# Designing a nanobody against a VbhA domain protein

The target is the antitoxin VbhA domain-containing protein from Suttonella indologenes.

Target sequence: MTASPITAKEKRIRLIAVNQVLNVIRGKGYEPSPAMRAAYDRYINGEIEWDMCKELVKKIAAKESQQNKSISGK

Starting nanobody, numbered sequentially along its chain: EVQLQASGGGLVQAGGSLRLSCAASRSLSNFFYVGWYRQAPGKQRELVASISLGGRTYYPDSVKGRFAISRDNAENTVYLQMNSLKPEDTAVYYCNTVDLFGNEFWGQGTQVTVSS

Backbone model:
């Protein structure tokens, strides 16, 4: 019998926690990008831990923010 | 710990313009969402503009075409340009953010008063 590095119960706990995060954004009327969803999915599936997930999400967000420049008052 | 400083309010005549600023203590890339809300005395707080990390904007019908939200990543600041102001726009205006991890933050309000 072979078990994954993360149990089904732990995967469900991670799924609930991630959905709470993303549902705040969805409640504001926005959807996280596919890249952001993929990063959170890696955490849910046990491929990475939370600290690494946070670093990936920050890198993705920095890239997405720079791709969509805004008008400034400068 | 995120701090938001809303500024730029004041007294303006109907038909006039005003620009509000919401300066963040962190890079704007730390936020999925930045929104401007307003609340007049005796009324519920209402959203008047928002901008996402990806740059998508939203406006309710009451301000669409008159208000424009924008961001300046270099200054960590989100702006609300308010044009064609009406007395009905008189309120305290608040900025609000949601970070990448679902935490919500509110700035202090700035008063906008539109006289006829």
């Amino acid at each position: 019998m072979t078990a994954s590095p993360i149990t089904a119960k732990e995967k469900r706990i991670r799924l609930i926690a991630v959905n709470q995060v993303l549902n705040v954004i969805r409640g504001k009327g926005y959807e996280p990008s596919p890249a952001m969803r993929a990063a959170y999915d890696r955490y849910i599936n046990g491929e990475i831990e939370w600290d690494m997930c946070k670093e990936l999400v920050k890198k993705i967000a920095a890239k997405e923010s720079q791709q969509n420049k805004s008008i400034s008052g400068k | 710990e995120v701090q938001l400083q809303a500024s730029g309010g004041g007294l303006v005549q109907a038909g006039g313009s005003l620009r509000l600023s919401c300066a963040a203590s962190r890079s704007l890339s730390n936020f999925f969402y930045v929104g401007w809300y307003r609340q007049a005395p005796g009324k519920q707080r209402e959203l008047v503009a928002s901008i996402s990390l990806g740059g998508r904007t939203y406006y309710p019908d009451s301000v669409k075409g008159r208000f424009a939200i924008s961001r300046d990543n270099a200054e960590n600041t989100v702006y609300l340009q308010m044009n064609s102001l009406k007395p009905e726009d008189t309120a305290v205006y608040y900025c609000n953010t949601v970070d990448l991890f679902g935490n919500e933050f509110w700035g202090q309000g700035t008063q906008v008063t539109v006289s006829s």

The structures and outcomes described here all come from computer models, and none has been checked by experiment.

## Design 1: N30D, L100F, F101D

Q: In the binder's CDR3, Leu100 rests against target Val57, Lys58 and Ala61, with a backbone hydrogen bond to Tyr40. Binder Phe101 lies across target Trp50, Lys54, Val57 and Lys58, while binder Asn30 has no stable partner. What do N30D, L100F and F101D do?

A: The calculation favors this combination, which becomes the working design. The binder repositions, with Phe100 covering target Lys54, Val57 and Lys58, and Asp30 grazing that last lysine. Binder Asp101 hydrogen-bonds to target Trp50 and forms a salt bridge with Lys54. An aromatic ring beside an acid plausibly suits lysines, which have greasy stems and charged tips, though no substitution is tested alone.

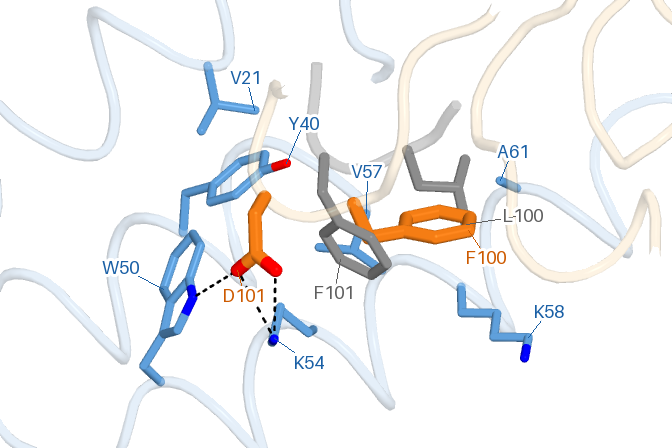
L100F and F101D near target Trp50, Lys54, Val57 and Lys58, with old side chains gray, new ones orange and target residues blue. Throughout, dashed lines are the polar contacts of just the one model drawn; the text counts only contacts that most of the models share.

## Design 2: F32L, V98T

Q: Binder Phe32, in CDR1, now reaches target Ile25, Met36, Val57 and Ala61, and binder Val98 meets target Val24 and Lys28. How do F32L and V98T compare?

A: The pair is superior by the score and is carried forward. Binder Leu32 keeps only target Ile25, and Thr98 only target Val24, so the contacts do not explain the gain. A hydroxyl near the target's charged Lys28 may help.

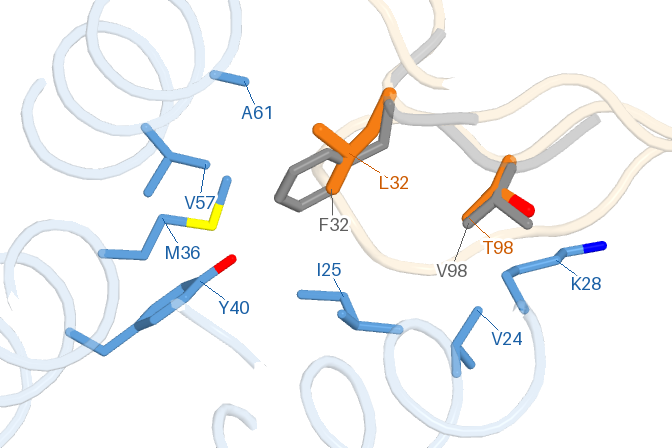
F32L and V98T near target Val24, Ile25, Lys28 and Met36.

## Design 3: G54K, R56A, D101G

Q: In CDR2, the backbone of binder Gly54 bonds to target Ser65, and binder Arg56 lies against target Tyr30 while pairing with Glu64. Binder Asp101 holds target Trp50 and Lys54. What follows from G54K, R56A and D101G?

A: This design is strongly disfavored by the calculation and is dropped. Binder Lys54 and Ala56 keep their backbone bonds, but the salt bridge to target Glu64 disappears. Binder Gly101 has no side chain to hold target Trp50 or Lys54, and neighboring Phe100 also loses that lysine. Weakening this CDR3 anchor is one likely cost.

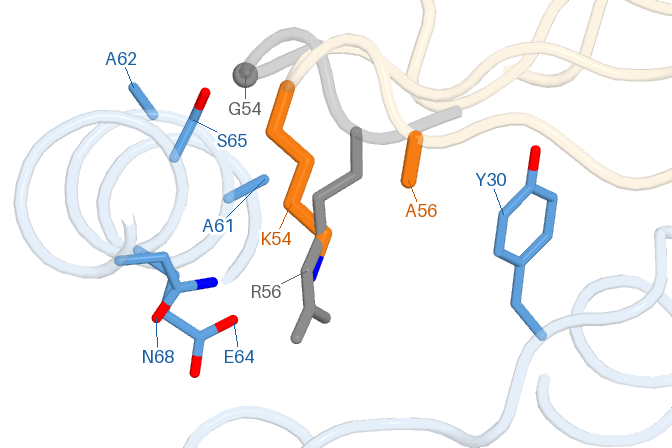
G54K and R56A near target Tyr30, Glu64 and Ser65.

## Design 4: S52L, G55L, R56N

Q: Binder Ser52 and Gly55 only brush target Tyr30 and Ser65, respectively, while Arg56 engages target Tyr30 and Glu64. How does CDR2 respond to S52L, G55L and R56N?

A: The result is far inferior by the score, so the working design stands. Binder Leu52, Leu55 and Asn56 reach target Tyr30, Ala62 and Ser65, respectively. However, the binder moves, and its framework residues Tyr37 and Leu47 let go of target Lys28. Added bulk may push it out of place.

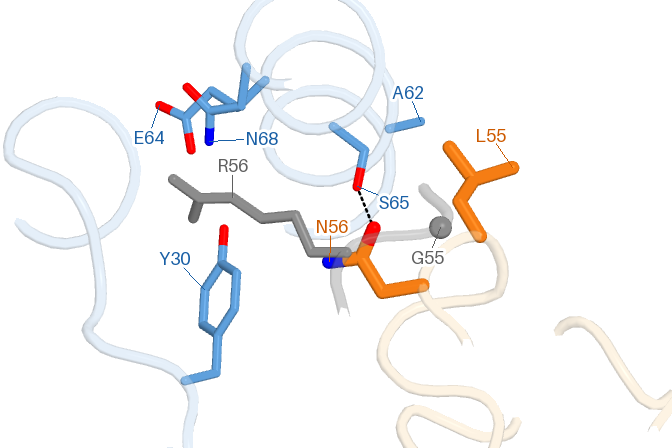
R56N and G55L near target Tyr30, Ala62, Glu64 and Ser65.

## Design 5: L32F, D99N

Q: Binder Leu32 touches target Ile25, and binder Asp99 has no lasting contact. What comes of L32F and D99N?

A: The score is essentially unchanged, and neither is kept. Binder Phe32 regains target Met36, Val57 and Ala61, while Asn99 stays unengaged. Wider contact need not improve a design. The tie also hints that Thr98 mattered more than Leu32 in design 2.

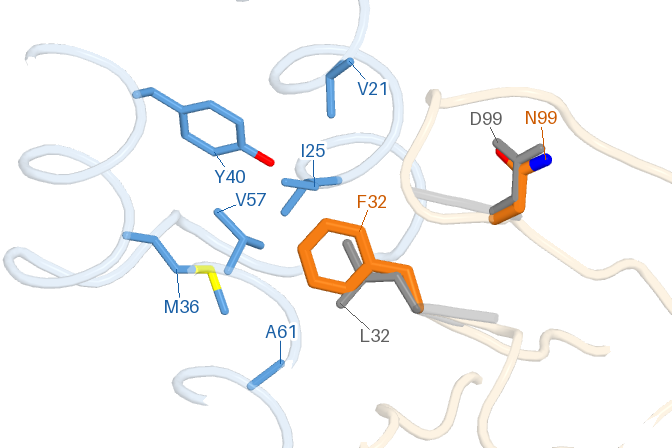
L32F and D99N with target Ile25, Met36, Val57 and Ala61.

## Design 6: T57D, D101S

Q: Binder Thr57 skims target Tyr30, and Asp101 bonds to target Trp50 and Lys54. Where do T57D and D101S lead?

A: The calculation heavily disfavors them, and both are discarded. Binder Asp57 remains peripheral. Ser101 preserves the hydrogen bond to target Trp50 but loses Lys54, suggesting that a neutral hydroxyl cannot replace the acid. The new charge at binder position 57 could also contribute.

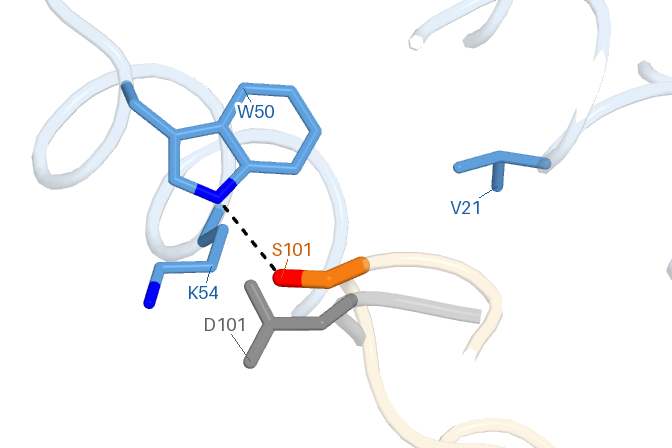
D101S near target Val21, Trp50 and Lys54.

## Design 7: G55K, R56L

Q: Binder Gly55 sits lightly by target Ser65, and Arg56 contacts target Tyr30 and Glu64. What is the effect of G55K and R56L?

A: The calculation finds little difference, and the working design stays. Binder Lys55 approaches the like-charged target Lys69, and Leu56 gives up the salt bridge. Leu56 retains a backbone bond to target Tyr30, however, and binder Ile51 adds another. Arg56 thus appears replaceable, which points to other substitutions as the trouble in designs 3 and 4.

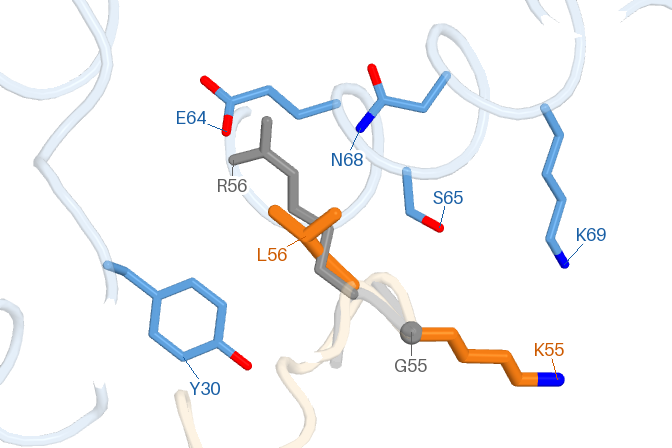
R56L and G55K near target Tyr30, Glu64, Ser65 and Lys69.

## Design 8: T98F, E104D

Q: Binder Thr98 and Glu104 both lean on target Val24, and Glu104 pairs with target Lys28. How do T98F and E104D fare?

A: They are inferior by the score and are left behind. Binder Phe98 contacts target Val24 and Lys28, while the shorter Asp104 keeps the salt bridge but loses the valine. Either that lost reach or the missing hydroxyl beside the lysine could be responsible.

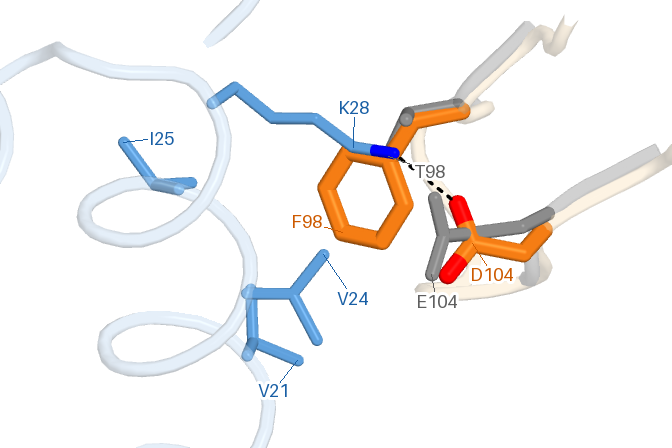
T98F and E104D near target Val24, Ile25 and Lys28.

## Design 9: I51V, G54P, Y58F

Q: Binder Ile51 grazes target Tyr30, Gly54 bonds through its backbone to target Ser65, and Tyr58 covers target Gly29 and Tyr30. What happens with I51V, G54P and Y58F?

A: The score worsens sharply, and the set is rejected. Binder Val51 and Phe58 largely preserve the old contacts. Pro54 meets target Met36 and Ala61 but loses the bond to Ser65. Proline is rigid and lacks a backbone NH, so it may distort a turn that suits glycine.

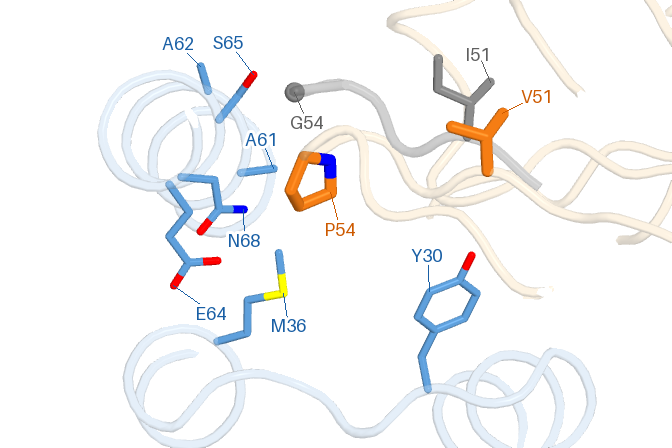
G54P and I51V with target Tyr30, Met36, Ala61 and Ser65.

## Design 10: S52Y, G55S, T57Y

Q: Binder Ser52 and Thr57 make glancing contact with target Tyr30, as Gly55 does with target Ser65. What do S52Y, G55S and T57Y bring?

A: The calculation disfavors them by a wide margin, leaving the working design in place. Binder Tyr52 reaches target Ile25 and Tyr30, Ser55 bonds to target Asn68, and Tyr57 stays marginal. As in design 4, the binder shifts, with Tyr33 leaving target Ile25 and Leu47 leaving target Lys28. Both designs enlarge position 52, suggesting limited room there, although both also replace Gly55.

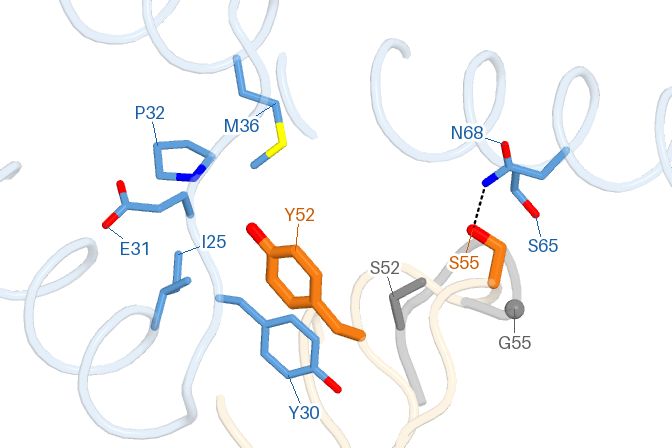
S52Y and G55S near target Ile25, Tyr30, Ser65 and Asn68.

## Design 11: S29Q, F100Y, D101W

Q: The backbone of binder Ser29 bonds to target Lys58. Phe100 covers target Lys54, Val57 and Lys58, and Asp101 holds target Trp50 and Lys54. How are S29Q, F100Y and D101W judged?

A: Much inferior by the score, this design is set aside. Binder Gln29 loses the backbone bond, Tyr100 adds target Tyr40 and Trp50, and Trp101 settles against target Ala17, Tyr43 and Trp50. The extra aromatic contact apparently cannot make up for the lost polar bonds, including the salt bridge to target Lys54.

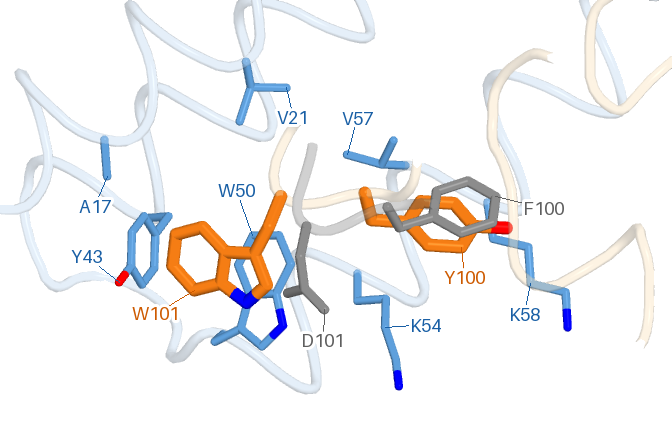
F100Y and D101W near target Tyr43, Trp50, Lys54 and Lys58.

## Design 12: L32F, Y33V, D99N

Q: Binder Leu32 touches target Ile25, Tyr33 lies against target Ile25, Lys28 and Tyr30, and Asp99 has no steady partner. What results from L32F, Y33V and D99N?

A: This trio is favored by the calculation and becomes the working design. Binder Val33 keeps the tyrosine's partners, Phe32 spreads across target Val21, Ile25, Tyr30, Met36 and Val57, and Asn99 remains free. Target Tyr30 trades its contacts with binder Ser50 for one with Ser52. Because L32F and D99N were neutral in design 5, Y33V makes the difference in this setting, perhaps by leaving room for Phe32 to settle in.

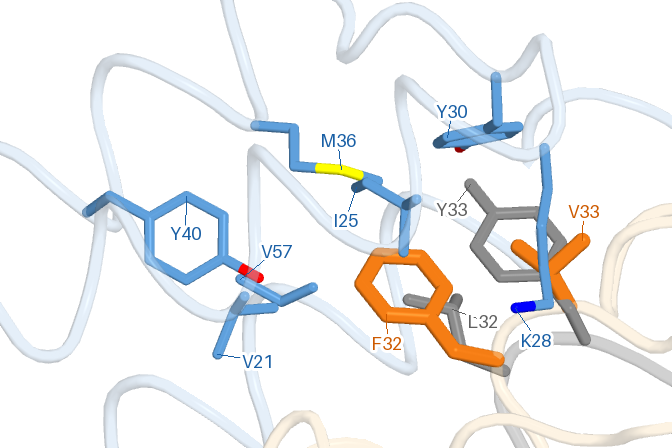
L32F and Y33V near target Val21, Ile25, Tyr30, Met36 and Val57.

## Design 13: L28I, V33Y, Y58N

Q: Binder Leu28 has no regular contact, Val33 meets target Ile25, Lys28 and Tyr30, and Tyr58 rests on target Gly29. What do L28I, V33Y and Y58N change?

A: A large setback in the score rules them out. Binder Ile28 and Asn58 find no stable partners, and Tyr33 retains only target Lys28. The binder reorients, pulling Phe32 off target Met36 and Val57. This fits crowding between rings at positions 32 and 33, though losing Tyr58 may also matter.

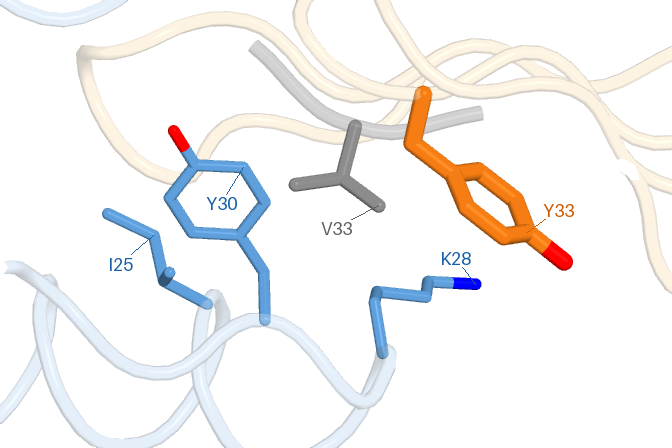
V33Y near target Ile25, Lys28 and Tyr30.

## Design 14: S29D, V33L, R56D

Q: Binder Ser29 bonds to target Lys58, Val33 touches target Ile25, Lys28 and Tyr30, and Arg56 engages target Tyr30, Glu31 and Glu64. How do S29D, V33L and R56D compare?

A: They come out about level and are not adopted. Binder Asp29 preserves the backbone bond, and Leu33 keeps the same partners, so another aliphatic residue seems acceptable there. Asp56 only skims target Tyr30 and Ser65, again suggesting that the salt bridge to Glu64 is dispensable.

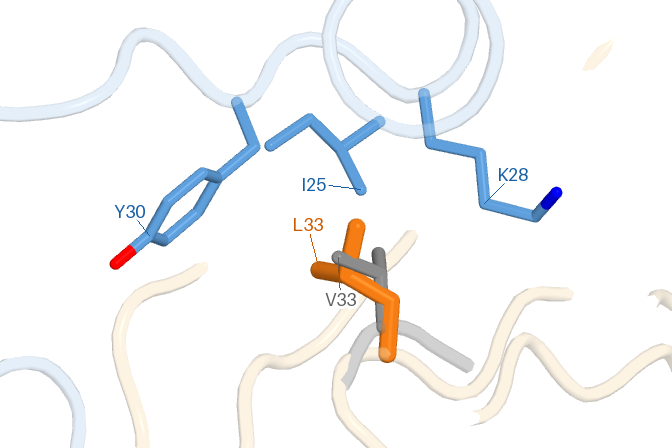
V33L near target Ile25, Lys28 and Tyr30.

## Design 15: N99P, F100L, E104D

Q: Binder Asn99 has no fixed partner, Phe100 covers target Lys54, Val57 and Lys58, and Glu104 meets target Val24 and Lys28. What follows from N99P, F100L and E104D?

A: The calculation strongly disfavors this design, and it is dropped. The model cannot place the binder reliably, so no new contacts can be read. Proline might bend CDR3 out of shape, but either shortened side chain could share the blame.

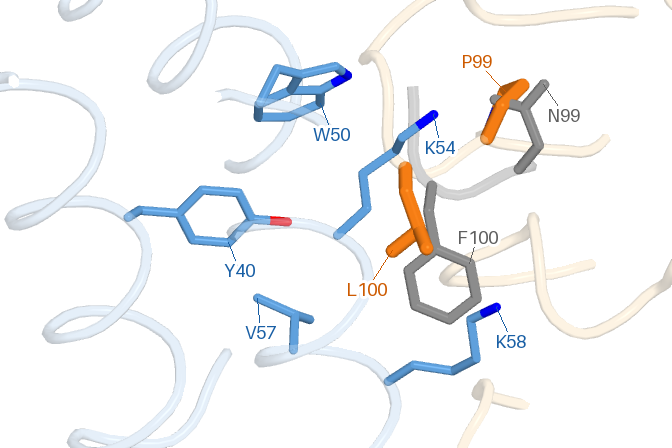
F100L and N99P with target Trp50, Lys54, Val57 and Lys58.

## Design 16: V33G, G54S, T98V

Q: Binder Val33 contacts target Ile25, Lys28 and Tyr30, and Gly54 bonds to target Ser65. Thr98 touches target Val24 and, in the working design, hydrogen-bonds to Lys28. What do V33G, G54S and T98V do?

A: The design is inferior by the score and is not kept. Binder Gly33 gives up nearly all contact, and Phe32 loses target Tyr30 and Met36. Ser54 bonds to target Glu64 and Asn68 instead, while Val98 touches target Lys28 without bonding to it. Both the thinner hydrophobic packing and the missing hydroxyl are plausible costs.

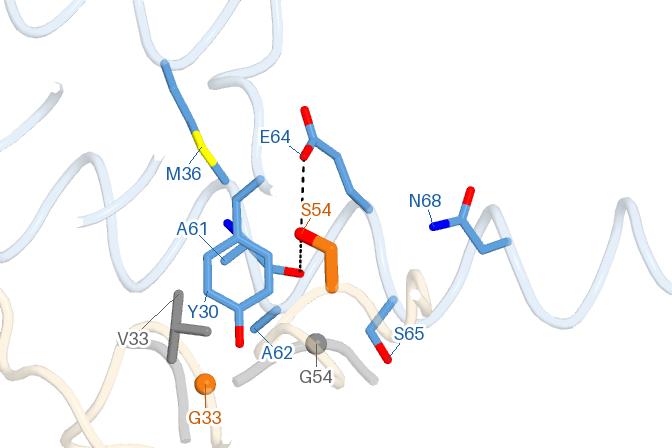
G54S and V33G with target Tyr30, Met36, Glu64, Ser65 and Asn68.

## Design 17: T98F, F100L

Q: Binder Thr98 engages target Val24 and Lys28, and Phe100 lies over target Lys54, Val57 and Lys58. Where do T98F and F100L lead?

A: The pair is greatly disfavored by the calculation, so the working design holds. Binder Phe98 spreads over target Val21, Val24, Ile25 and Lys28 but cannot hydrogen-bond to the lysine, and binder Val33 loses target Ile25. Leu100 keeps the same partners, probably with less surface. The ring at position 98 may crowd its neighbors, though the two effects cannot be separated.

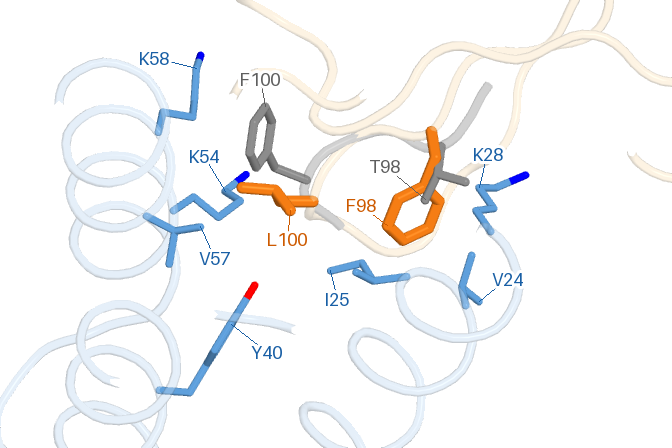
F100L and T98F near target Val24, Ile25, Lys28, Lys54 and Lys58.

## What the target wants from a binder

Design 12 is the best overall, far superior by the score to the start, and its interface is predicted with confidence. It carries N30D, Y33V, V98T, D99N, L100F and F101D.

Final sequence: EVQLQASGGGLVQAGGSLRLSCAASRSLSDFFVVGWYRQAPGKQRELVASISLGGRTYYPDSVKGRFAISRDNAENTVYLQMNSLKPEDTAVYYCNTTNFDGNEFWGQGTQVTVSS

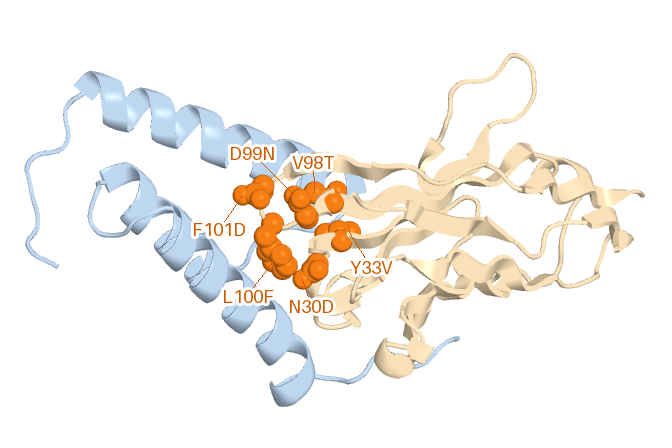
The whole final complex, with the target pale blue, the binder pale orange and side chains that differ from the start as orange spheres.

The predictions favor hydrophobic cover for the target patch around Val21, Ile25, Tyr30, Met36 and Val57. Binder Phe32 supplies it, helped by a modest aliphatic neighbor, valine or leucine, at position 33.

They also favor giving the target's lysines both nonpolar contact and polar partners. Target Lys28 is met by binder Leu47, Ser50, Asn96, the hydroxyl of Thr98 and the acid of Glu104. Binder Phe100 lies across target Lys54, Val57 and Lys58, while Asp101 bonds to target Trp50 and Lys54. Every design that replaces Asp101 fares much worse.

In CDR2, the predictions favor a small residue at binder position 52 and glycine at 54, whereas position 56 tolerates quite different side chains. Since substitutions come in groups, these preferences are inferences. They argue against bulk at binder positions 52 and 98, tyrosine or glycine at 33, proline at 54 or 99, and trading the polar bonds to the target's lysines for more hydrophobic contact.